Client: What surface does this nanobody cover on its target, a bacterial nucleotidyltransferase family protein?

Target: MLAQGSTLQSVVRHAEELRAAIGPLGGHNLAVFGSVARGEDRADSDVDLLIDLDEGTGLFALLRMQRLAEDILQRTVDLVPRSGLKPDVAARAFSEAVPLCDHRDRGFDSAVPDNRHR

Starting nanobody: QVQLVESGGGLVQAGGTLKLSCAASGSIIFIVRMAWYRQAPGKQRELVASINFDDRTNYADSVKGRFTISKDNAENTLYLRMNSLKPEDTAVYYCKALVYEGGIYSLYWGQGTQVTVSS

The two are predicted to dock like this:
């Protein structure tokens, strides 16, 4: 599979649009995890997104966020609140996660992404 | 809390059919999305098929036209009907679910069921 998936770069390119769509509904701190984050995705893979939810965010808001993300990315999206991950799954997901809002502040490798593994 | 239990795996000859089930039990208010993943020895776990709460589905290209995902909302059970099985479909099949439990959203994985397709 591609070392630097075009899917990851596409998702990163849409980060501002995603934040603008989900923020008013109570979602923030988007990150990509799973196969797309690892550069192991295929064109038919789901896009796995981590999210934090504001207190009081209801079921319908989450469902709406998922649909908006799918519309923006033109891909099936698995939108997963960080609070909903079991510890062992969470450790793996967080270790591989690519934040959608942090690329501008890296300070290293900022010019060119490395291969999927460092 | 929620448990996912897969069943229906086994040994089948190429060209055969199997139906997998994943029963979800526990404190379930609403299931947002369910999916089947699979992992062959030495390979990465990969999506096979997913079904959203509104019945929208997605399939891996390698299984389109052969596999059908479905669910029974009354029984909180996910199914995967696998037709025209190939040796390449040999893997452990895992169920995944994002579940709303009343103010909390939790992601669950099952322990998997083995599918072996002999040539």
């Amino acid at each position: 599979m591609l070392a630097q998936g075009s899917t990851l770069q596409s998702v990163v390119r849409h980060a501002e649009e995603l934040r603008a769509a989900i923020g008013p509904l109570g979602g923030h701190n988007l990150a990509v995890f799973g196969s797309v984050a690892r550069g192991e995705d295929r064109a038919d893979s789901d896009v796995d997104l981590l999210i934090d939810l504001d207190e009081g965010t209801g079921l319908f808001a989450l469902l709406r966020m998922q649909r908006l993300a799918e519309d923006i990315l033109q891909r099936t999206v698995d939108l997963v609140p960080r609070s909903g991950l079991k510890p062992d799954v969470a450790a793996r997901a967080f270790s591989e996660a690519v934040p959608l809002c942090d690329h501008r502040d890296r300070g290293f490798d900022s010019a060119v992404p490395d291969n999927r593994h460092r | 809390q929620v448990q996912l239990v897969e069943s229906g795996g086994g040994l089948v000859q190429a060209g055969g059919t199997l139906k997998l089930s994943c029963a979800a039990s526990g404190s379930i208010i609403f299931i947002v999305r369910m999916a089947w993943y699979r992992q062959a020895p030495g390979k990465q776990r990969e999506l096979v098929a997913s079904i959203n709460f509104d019945d929208r589905t997605n399939y891996a290209d390698s299984v389109k036209g052969r596999f059908t995902i479905s669910k029974d909302n009354a029984e909180n059970t996910l199914y995967l009907r696998m037709n025209s099985l190939k040796p390449e479909d040999t893997a452990v099949y895992y169920c995944k679910a994002l579940v709303y439990e009343g103010g909390i959203y939790s992601l669950y994985w099952g322990q998997g069921t083995q599918v072996t397709v002999s040539s």

Consultant: On the target, it covers a helical, hydrophobic patch around Leu59, Leu62 and Leu63, nearby Val80, Pro81 and Leu85, and a polar stretch that includes Asp44, Asp46, Gln66, Glu70 and Asp78. Numbering runs sequentially along each chain, with no antibody scheme. Every structure here, and every gain, loss or lack of change, is a computed estimate rather than a measurement. Each trial is compared with the baseline, the best design up to that point.

Client: Take p.Tyr59Trp. The binder's Tyr59, in CDR2, only grazes the target's Asp44. What happens?

Consultant: The substitution is predicted to strengthen binding, and it enters the baseline. Tryptophan makes the same marginal contact with Asp44, so the contacts do not explain the gain.

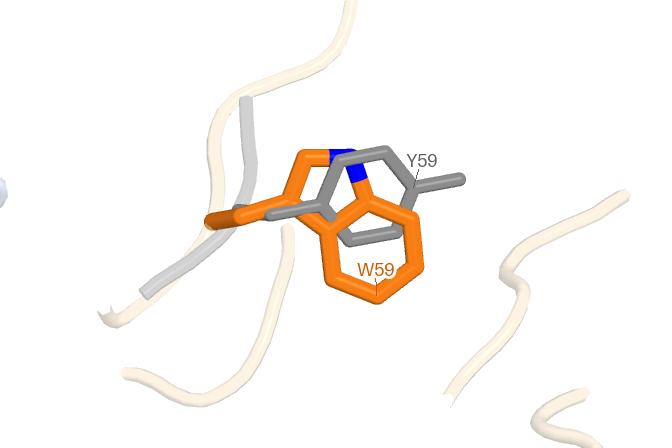
The binder's p.Tyr59Trp has no target residue near enough to draw; close-ups show the old side chain in gray, the new in orange and target residues in blue. Dashes in these pictures mark polar contacts in a single prediction; only those that persist from model to model count as bonds in the text.

Client: What about p.Asn58Arg? This CDR2 asparagine hydrogen-bonds to the target's Asp46 and Asp44 backbone, and rests against Thr76.

Consultant: It is predicted to weaken binding greatly, and no reliable pose emerges. Arginine might seem to suit an acidic loop, but it is probably too long for a spot where a short amide makes close hydrogen bonds.

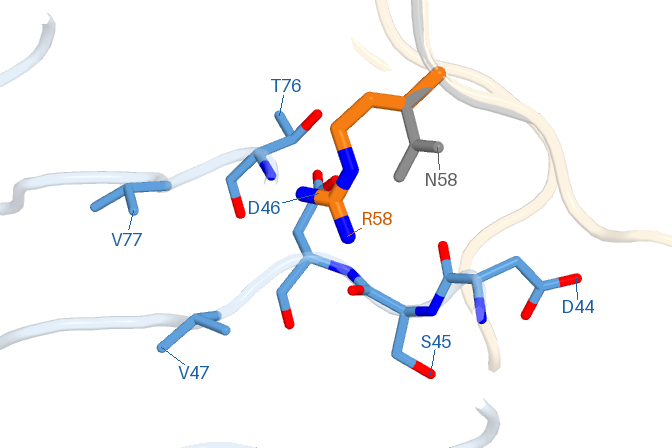
The p.Asn58Arg variant is laid onto the earlier pose, by the target's Asp44, Asp46 and Thr76.

Client: And p.Ile104Leu, in CDR3, where the binder's isoleucine has no consistent contact with the target?

Consultant: This one is predicted to weaken binding. Leucine has no consistent contact either, so the interface offers no explanation. Moving the side chain's branch point may alter the loop's preferred shape.

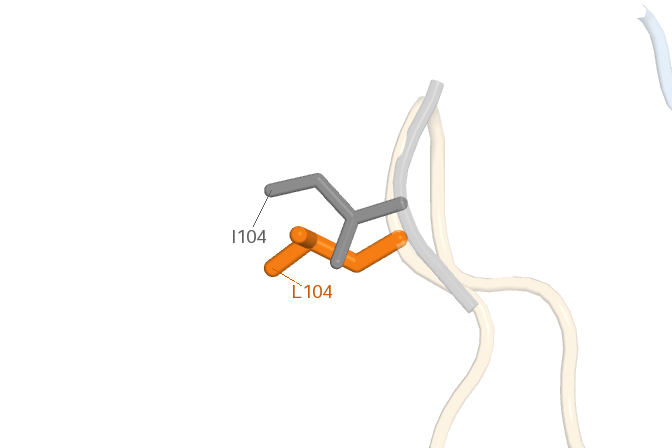
The binder's p.Ile104Leu is shown, with no target residue close enough to include.

Client: How does p.Asn58Arg/p.Leu107Phe fare? The binder's Asn58 has the contacts just described, while its Leu107, in CDR3, lies against the target's Val80 and Leu85 and shares a backbone hydrogen bond with Gly84.

Consultant: Together they are predicted to weaken binding. The binder's Arg58 now hydrogen-bonds to the target's Glu70 backbone and lies along Gln74, Arg75 and Thr76, while its Phe107 meets the target's Phe33, Asp78 and Val80. Other contacts rearrange too: the binder's Asn52 trades the target's Gln66 for Glu70, and its Arg56 trades Glu70 for Asp71. The nanobody appears to shift into a less favorable position.

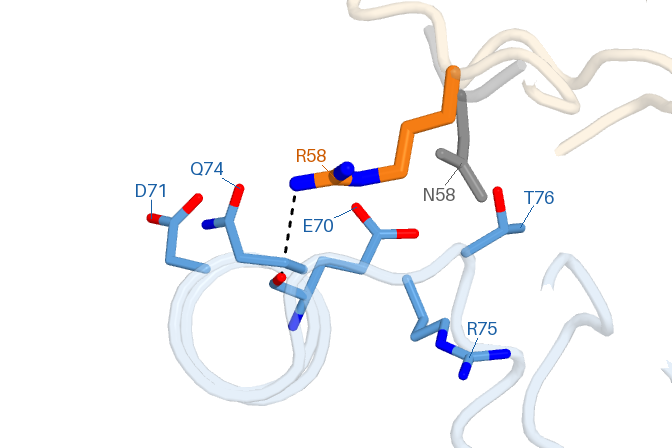
For p.Asn58Arg, the old binder is laid onto the new pose, near the target's Glu70, Gln74, Arg75 and Thr76.

Client: What does p.Leu107Phe do alone, replacing the leucine that sits on the target's Val80 and Leu85?

Consultant: Alone, it is predicted to weaken binding sharply, and the complex has no dependable pose. A broad, rigid ring may fit poorly where the branched leucine sits.

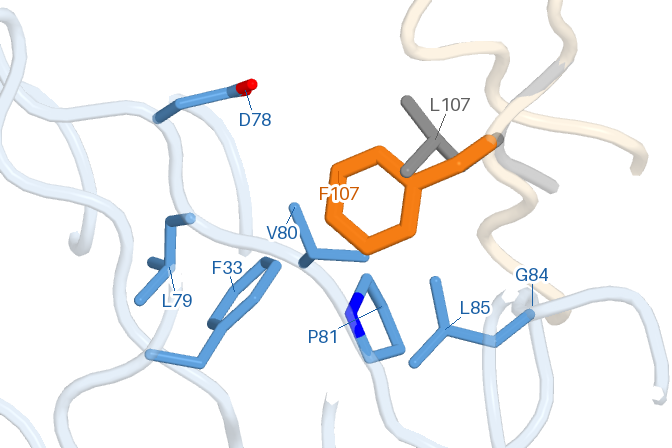
The p.Leu107Phe variant is placed on the earlier pose, beside the target's Val80, Gly84 and Leu85.

Client: Consider p.Arg56His. In the baseline, this CDR2 arginine forms a salt bridge with the target's Glu70.

Consultant: The change is predicted to weaken binding severely, leaving the pose uncertain. Histidine is shorter and mostly uncharged at neutral pH, so it probably cannot maintain that salt bridge.

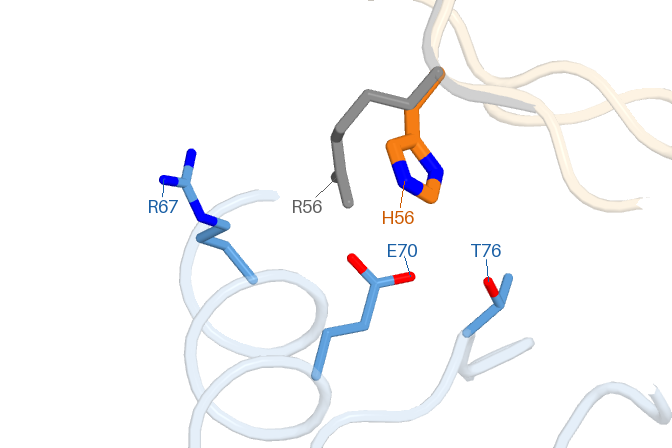
The p.Arg56His variant is overlaid on the earlier pose, with the target's Arg67, Glu70 and Thr76.

Client: What follows from p.Tyr100Leu, where the binder's CDR3 tyrosine leans on the target's Leu59?

Consultant: Binding is predicted to weaken greatly, with no trustworthy pose. Leucine is hydrophobic, but that alone seems insufficient here; the flat shape or polar character of tyrosine may matter.

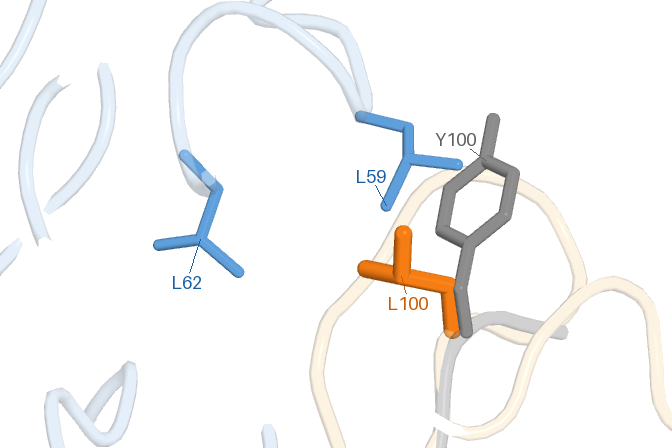
The p.Tyr100Leu variant is set on the earlier pose, next to the target's Leu59 and Leu62.

Client: And p.Leu107Ala, at the binder leucine that contacts the target's Val80, Gly84 and Leu85?

Consultant: It is predicted to weaken binding by a wide margin, and no convincing pose forms. Alanine can still offer a backbone hydrogen bond, but its methyl group probably leaves the hydrophobic surface poorly covered.

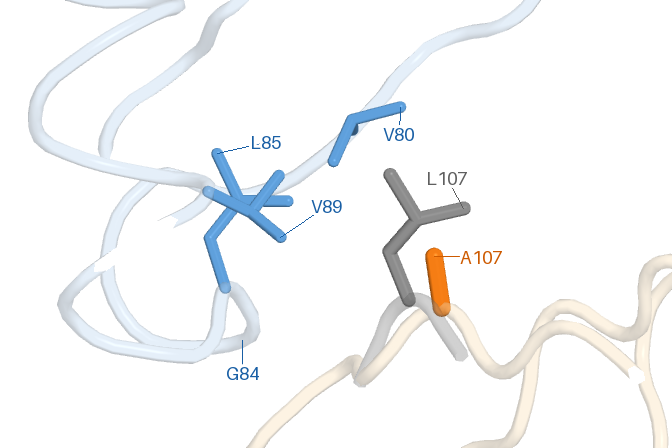
The binder's p.Leu107Ala appears with the target's Val80, Gly84, Leu85 and Val89.

Client: What about p.Phe53Tyr/p.Tyr105Phe? The binder's Phe53, in CDR2, touches the target's Leu63. Its Tyr105, in CDR3, sits among the target's Leu53, Leu59, Leu62 and Pro81 and hydrogen-bonds to the backbone of Gly58 and Leu59.

Consultant: The pair is predicted to strengthen binding, and both join Trp59 in the baseline. The binder's Tyr53 stays on the target's Leu63, while its Phe105 gives up those hydrogen bonds and contacts the target's Leu62, Leu63 and Pro81. A nonpolar ring may settle more easily into this patch, but neither substitution is tested alone, so neither can take the credit.

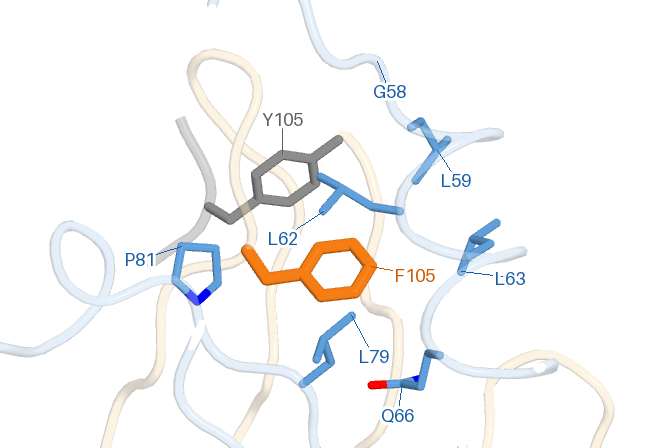
The binder's p.Tyr105Phe is shown among the target's Leu59, Leu62, Leu63 and Pro81.

Client: How does p.Tyr100His compare? The binder's Tyr100 now lies against the target's Gly58, Leu59 and Leu62, with a hydrogen bond to the Leu59 backbone.

Consultant: It is predicted to leave binding about the same, so tyrosine stays. Histidine keeps only the packing against Leu59, and the binder's Arg33 loses its salt bridge to the target's Asp78. Given the result with leucine, albeit on an earlier baseline, a flat ring with some polarity may be what this position needs.

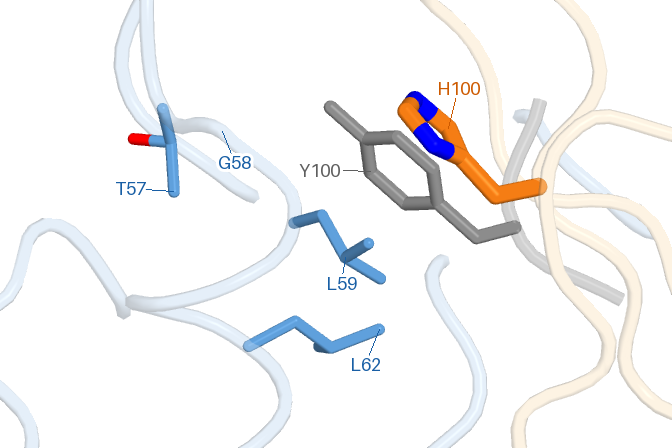
The binder's p.Tyr100His is drawn with the target's Gly58, Leu59 and Leu62.

Client: What does p.Asn58Arg do on this baseline, where the binder's asparagine still hydrogen-bonds to the target's Asp46 and Asp44 backbone?

Consultant: Here too it is predicted to weaken binding greatly. Arginine touches and hydrogen-bonds to the target's Thr76 but loses both aspartates. That supports the idea that fit matters more here than opposite charge.

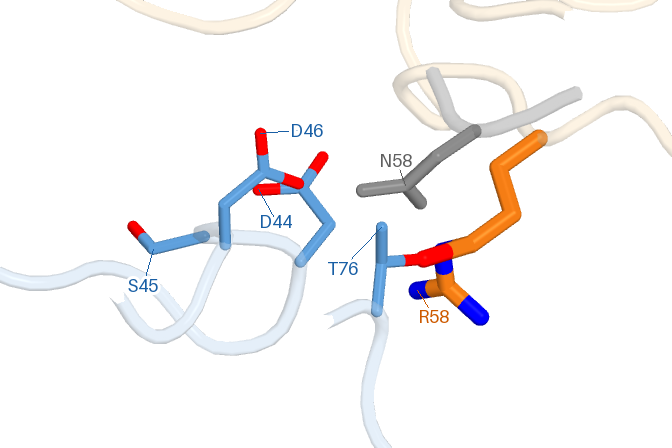
The binder's p.Asn58Arg is seen near the target's Asp44, Asp46 and Thr76.

Client: And p.Val32Ile? The binder's CDR1 valine rests on the target's Leu63.

Consultant: Isoleucine is predicted to strengthen binding and is carried into the baseline. It keeps Leu63 and also reaches the target's Leu59, so the extra carbon probably fills out the hydrophobic contact. The gain comes even though the binder's Arg33 loses its salt bridge to the target's Asp78.

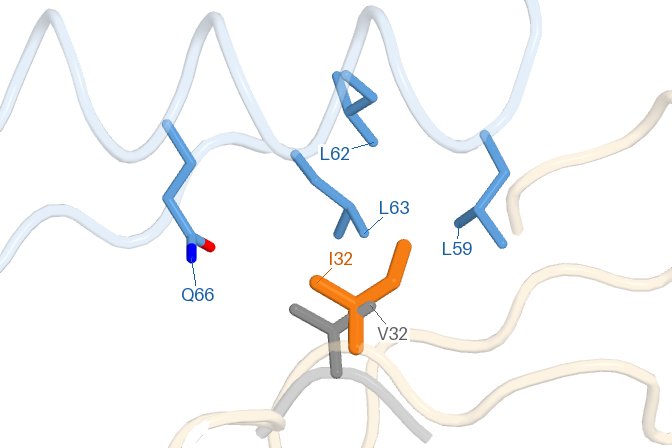
The binder's p.Val32Ile faces the target's Leu59, Leu62, Leu63 and Gln66.

Client: What happens with p.Asn58Tyr, replacing the binder asparagine that bonds to the target's Asp44 and Asp46 and touches Thr76?

Consultant: That is predicted to weaken binding greatly. Tyrosine lies against Asp44 and keeps the hydrogen bond to its backbone, but loses Asp46 and Thr76. Like arginine, it seems too large to reproduce asparagine's arrangement.

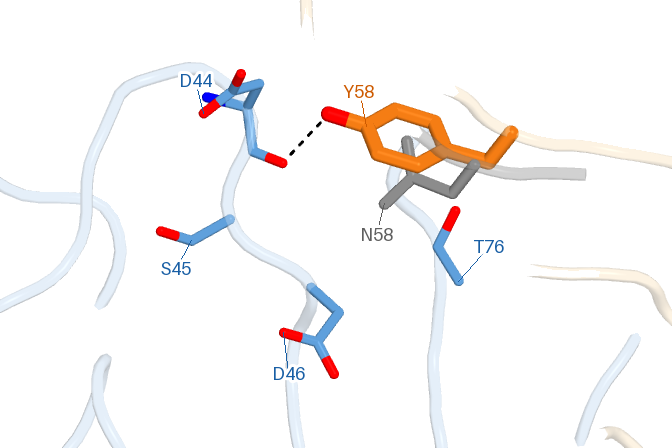
The binder's p.Asn58Tyr is pictured with the target's Asp44, Asp46 and Thr76.

Client: Take p.Phe105Val. In the current baseline, the binder's ring contacts the target's Leu53, Gly58, Leu59, Leu62 and Pro81.

Consultant: Binding is predicted to be essentially unchanged, and phenylalanine remains. Valine retains just Leu62 and Pro81, and the binder's Leu107 slips off the target's Val80. Meanwhile the binder's Arg33 picks up the target's Gln66, Thr76 and Asp78, which may compensate. A ring does not appear essential here.

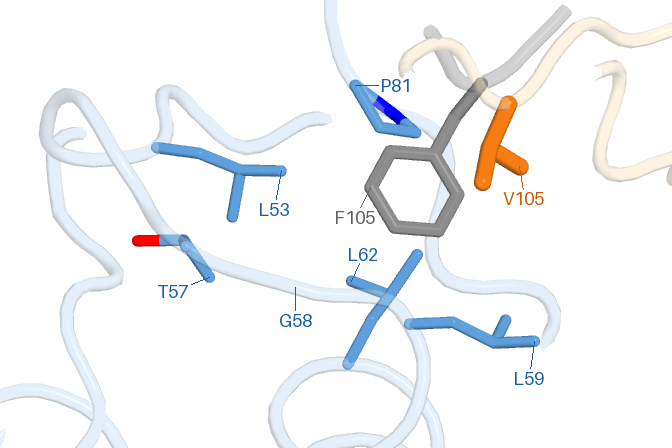
The binder's p.Phe105Val is shown by the target's Leu53, Leu59, Leu62 and Pro81.

Client: What about p.Asn52Ser, in CDR2, where the binder's asparagine hydrogen-bonds to the target's Gln66?

Consultant: The substitution is predicted to weaken binding. Serine makes no lasting contact with the target, probably because it is too short to reach Gln66. The binder's Arg33 regains the target's Asp78, but that does not make up the loss.

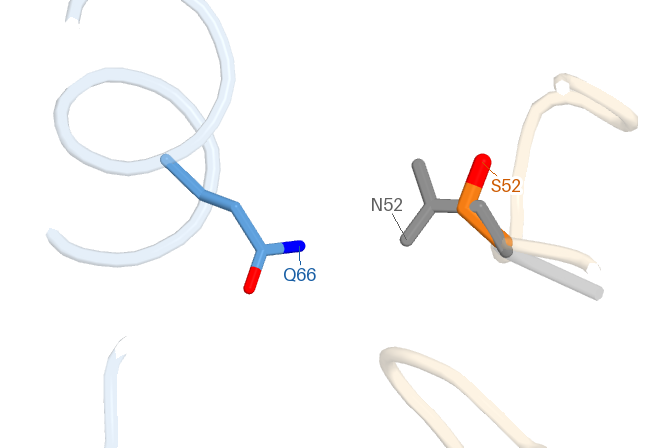
The binder's p.Asn52Ser is drawn opposite the target's Gln66.

Client: How does p.Leu107Phe fare on this baseline? The binder's leucine still holds the target's Val80, Gly84 and Leu85.

Consultant: Again it is predicted to weaken binding sharply. Yet phenylalanine keeps all those contacts and adds the target's Val89, while the binder's Arg33 and Lys96 gain salt bridges to the target's Asp78 and Asp48, respectively. The contacts do not account for the loss, though the larger ring may strain the fit.

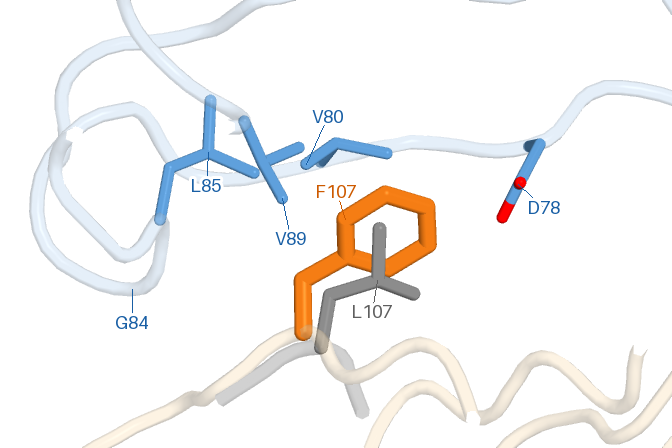
The binder's p.Leu107Phe lies near the target's Val80, Gly84, Leu85 and Val89.

Client: And p.Leu107Ser, at that same binder position against the target's Val80 and Leu85?

Consultant: Serine is predicted to weaken binding greatly, with no credible pose. A small polar group is probably a poor partner for these nonpolar side chains. Taken with alanine and phenylalanine, it suggests the site favors leucine's size and shape.

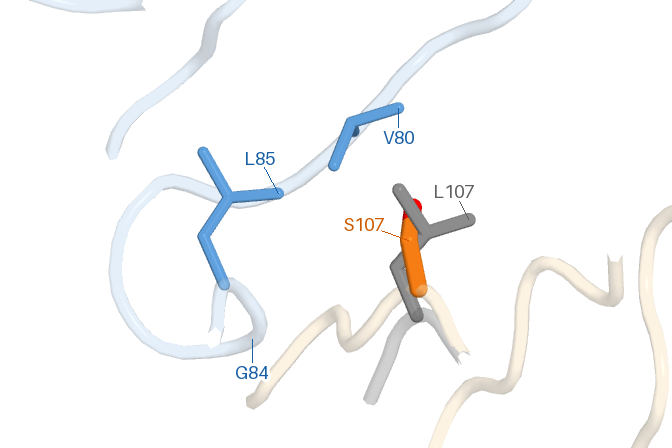
The p.Leu107Ser variant is superimposed on the earlier pose, by the target's Val80, Gly84 and Leu85.

Client: What does p.Phe30Asn do? This CDR1 phenylalanine covers the target's Leu59 and Leu63.

Consultant: It is predicted to weaken binding severely, and the pose becomes unreliable. A small amide likely cannot replace the ring's broad hydrophobic contact with those leucines.

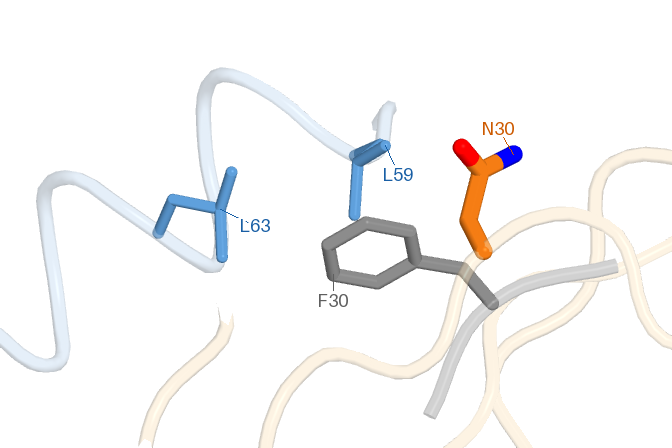
The binder's p.Phe30Asn appears beside the target's Leu59 and Leu63.

Client: And p.Tyr53Ser, where the binder's CDR2 tyrosine lies against the target's Leu63?

Consultant: It is predicted to leave binding much as it is, so the baseline stands. Serine only brushes Leu63, and the binder's Arg33 recovers its salt bridge to the target's Asp78. The ring may be dispensable because the binder's Phe30 and Ile32 also cover Leu63.

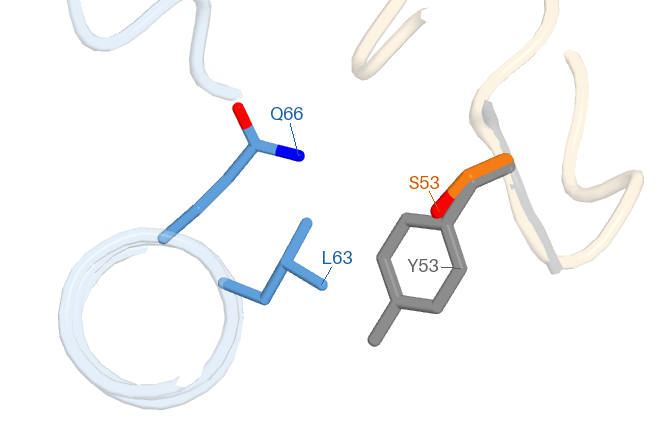
The binder's p.Tyr53Ser is shown with the target's Leu63 and Gln66.

Client: Which design comes out best overall?

Consultant: The one carrying p.Val32Ile/p.Phe53Tyr/p.Tyr59Trp/p.Tyr105Phe. Together these are predicted to strengthen binding greatly over the start, and the modelled interface is a confident one.

Final nanobody: QVQLVESGGGLVQAGGTLKLSCAASGSIIFIIRMAWYRQAPGKQRELVASINYDDRTNWADSVKGRFTISKDNAENTLYLRMNSLKPEDTAVYYCKALVYEGGIFSLYWGQGTQVTVSS

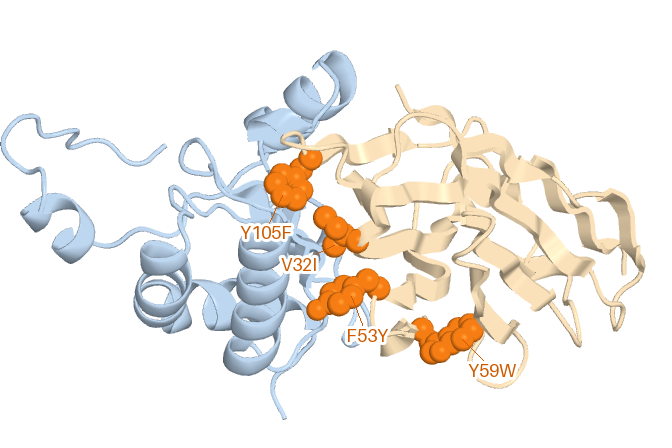
The whole final complex shows the target in pale blue and the binder in pale orange, with side chains that differ from the start as orange spheres.

Client: So what does this target want from a binder?

Consultant: The predictions favor well-fitted hydrophobic side chains. On the binder, that means Phe30 and Ile32 over the target's Leu59 and Leu63, a tyrosine or histidine ring at 100, and leucine at 107 against the target's Val80 and Leu85. Binder position 105 accepts phenylalanine or valine, and 53 tolerates serine. Tryptophan is favored at 59, for no evident reason.

On the polar side, they favor the binder's Asn58 for the target's Asp44 and Asp46, its Asn52 for Gln66, and its Arg56 for Glu70. The binder's Arg33 and Lys96 also pair with acidic target residues, though neither is substituted in these trials.

They disfavor bulky replacements at binder position 58, shorter ones at 52 and 56, asparagine at 30, leucine at 100 or 104, and larger or smaller side chains at 107. Extra contacts alone do not ensure stronger predicted binding; matching size and shape seems to count for more.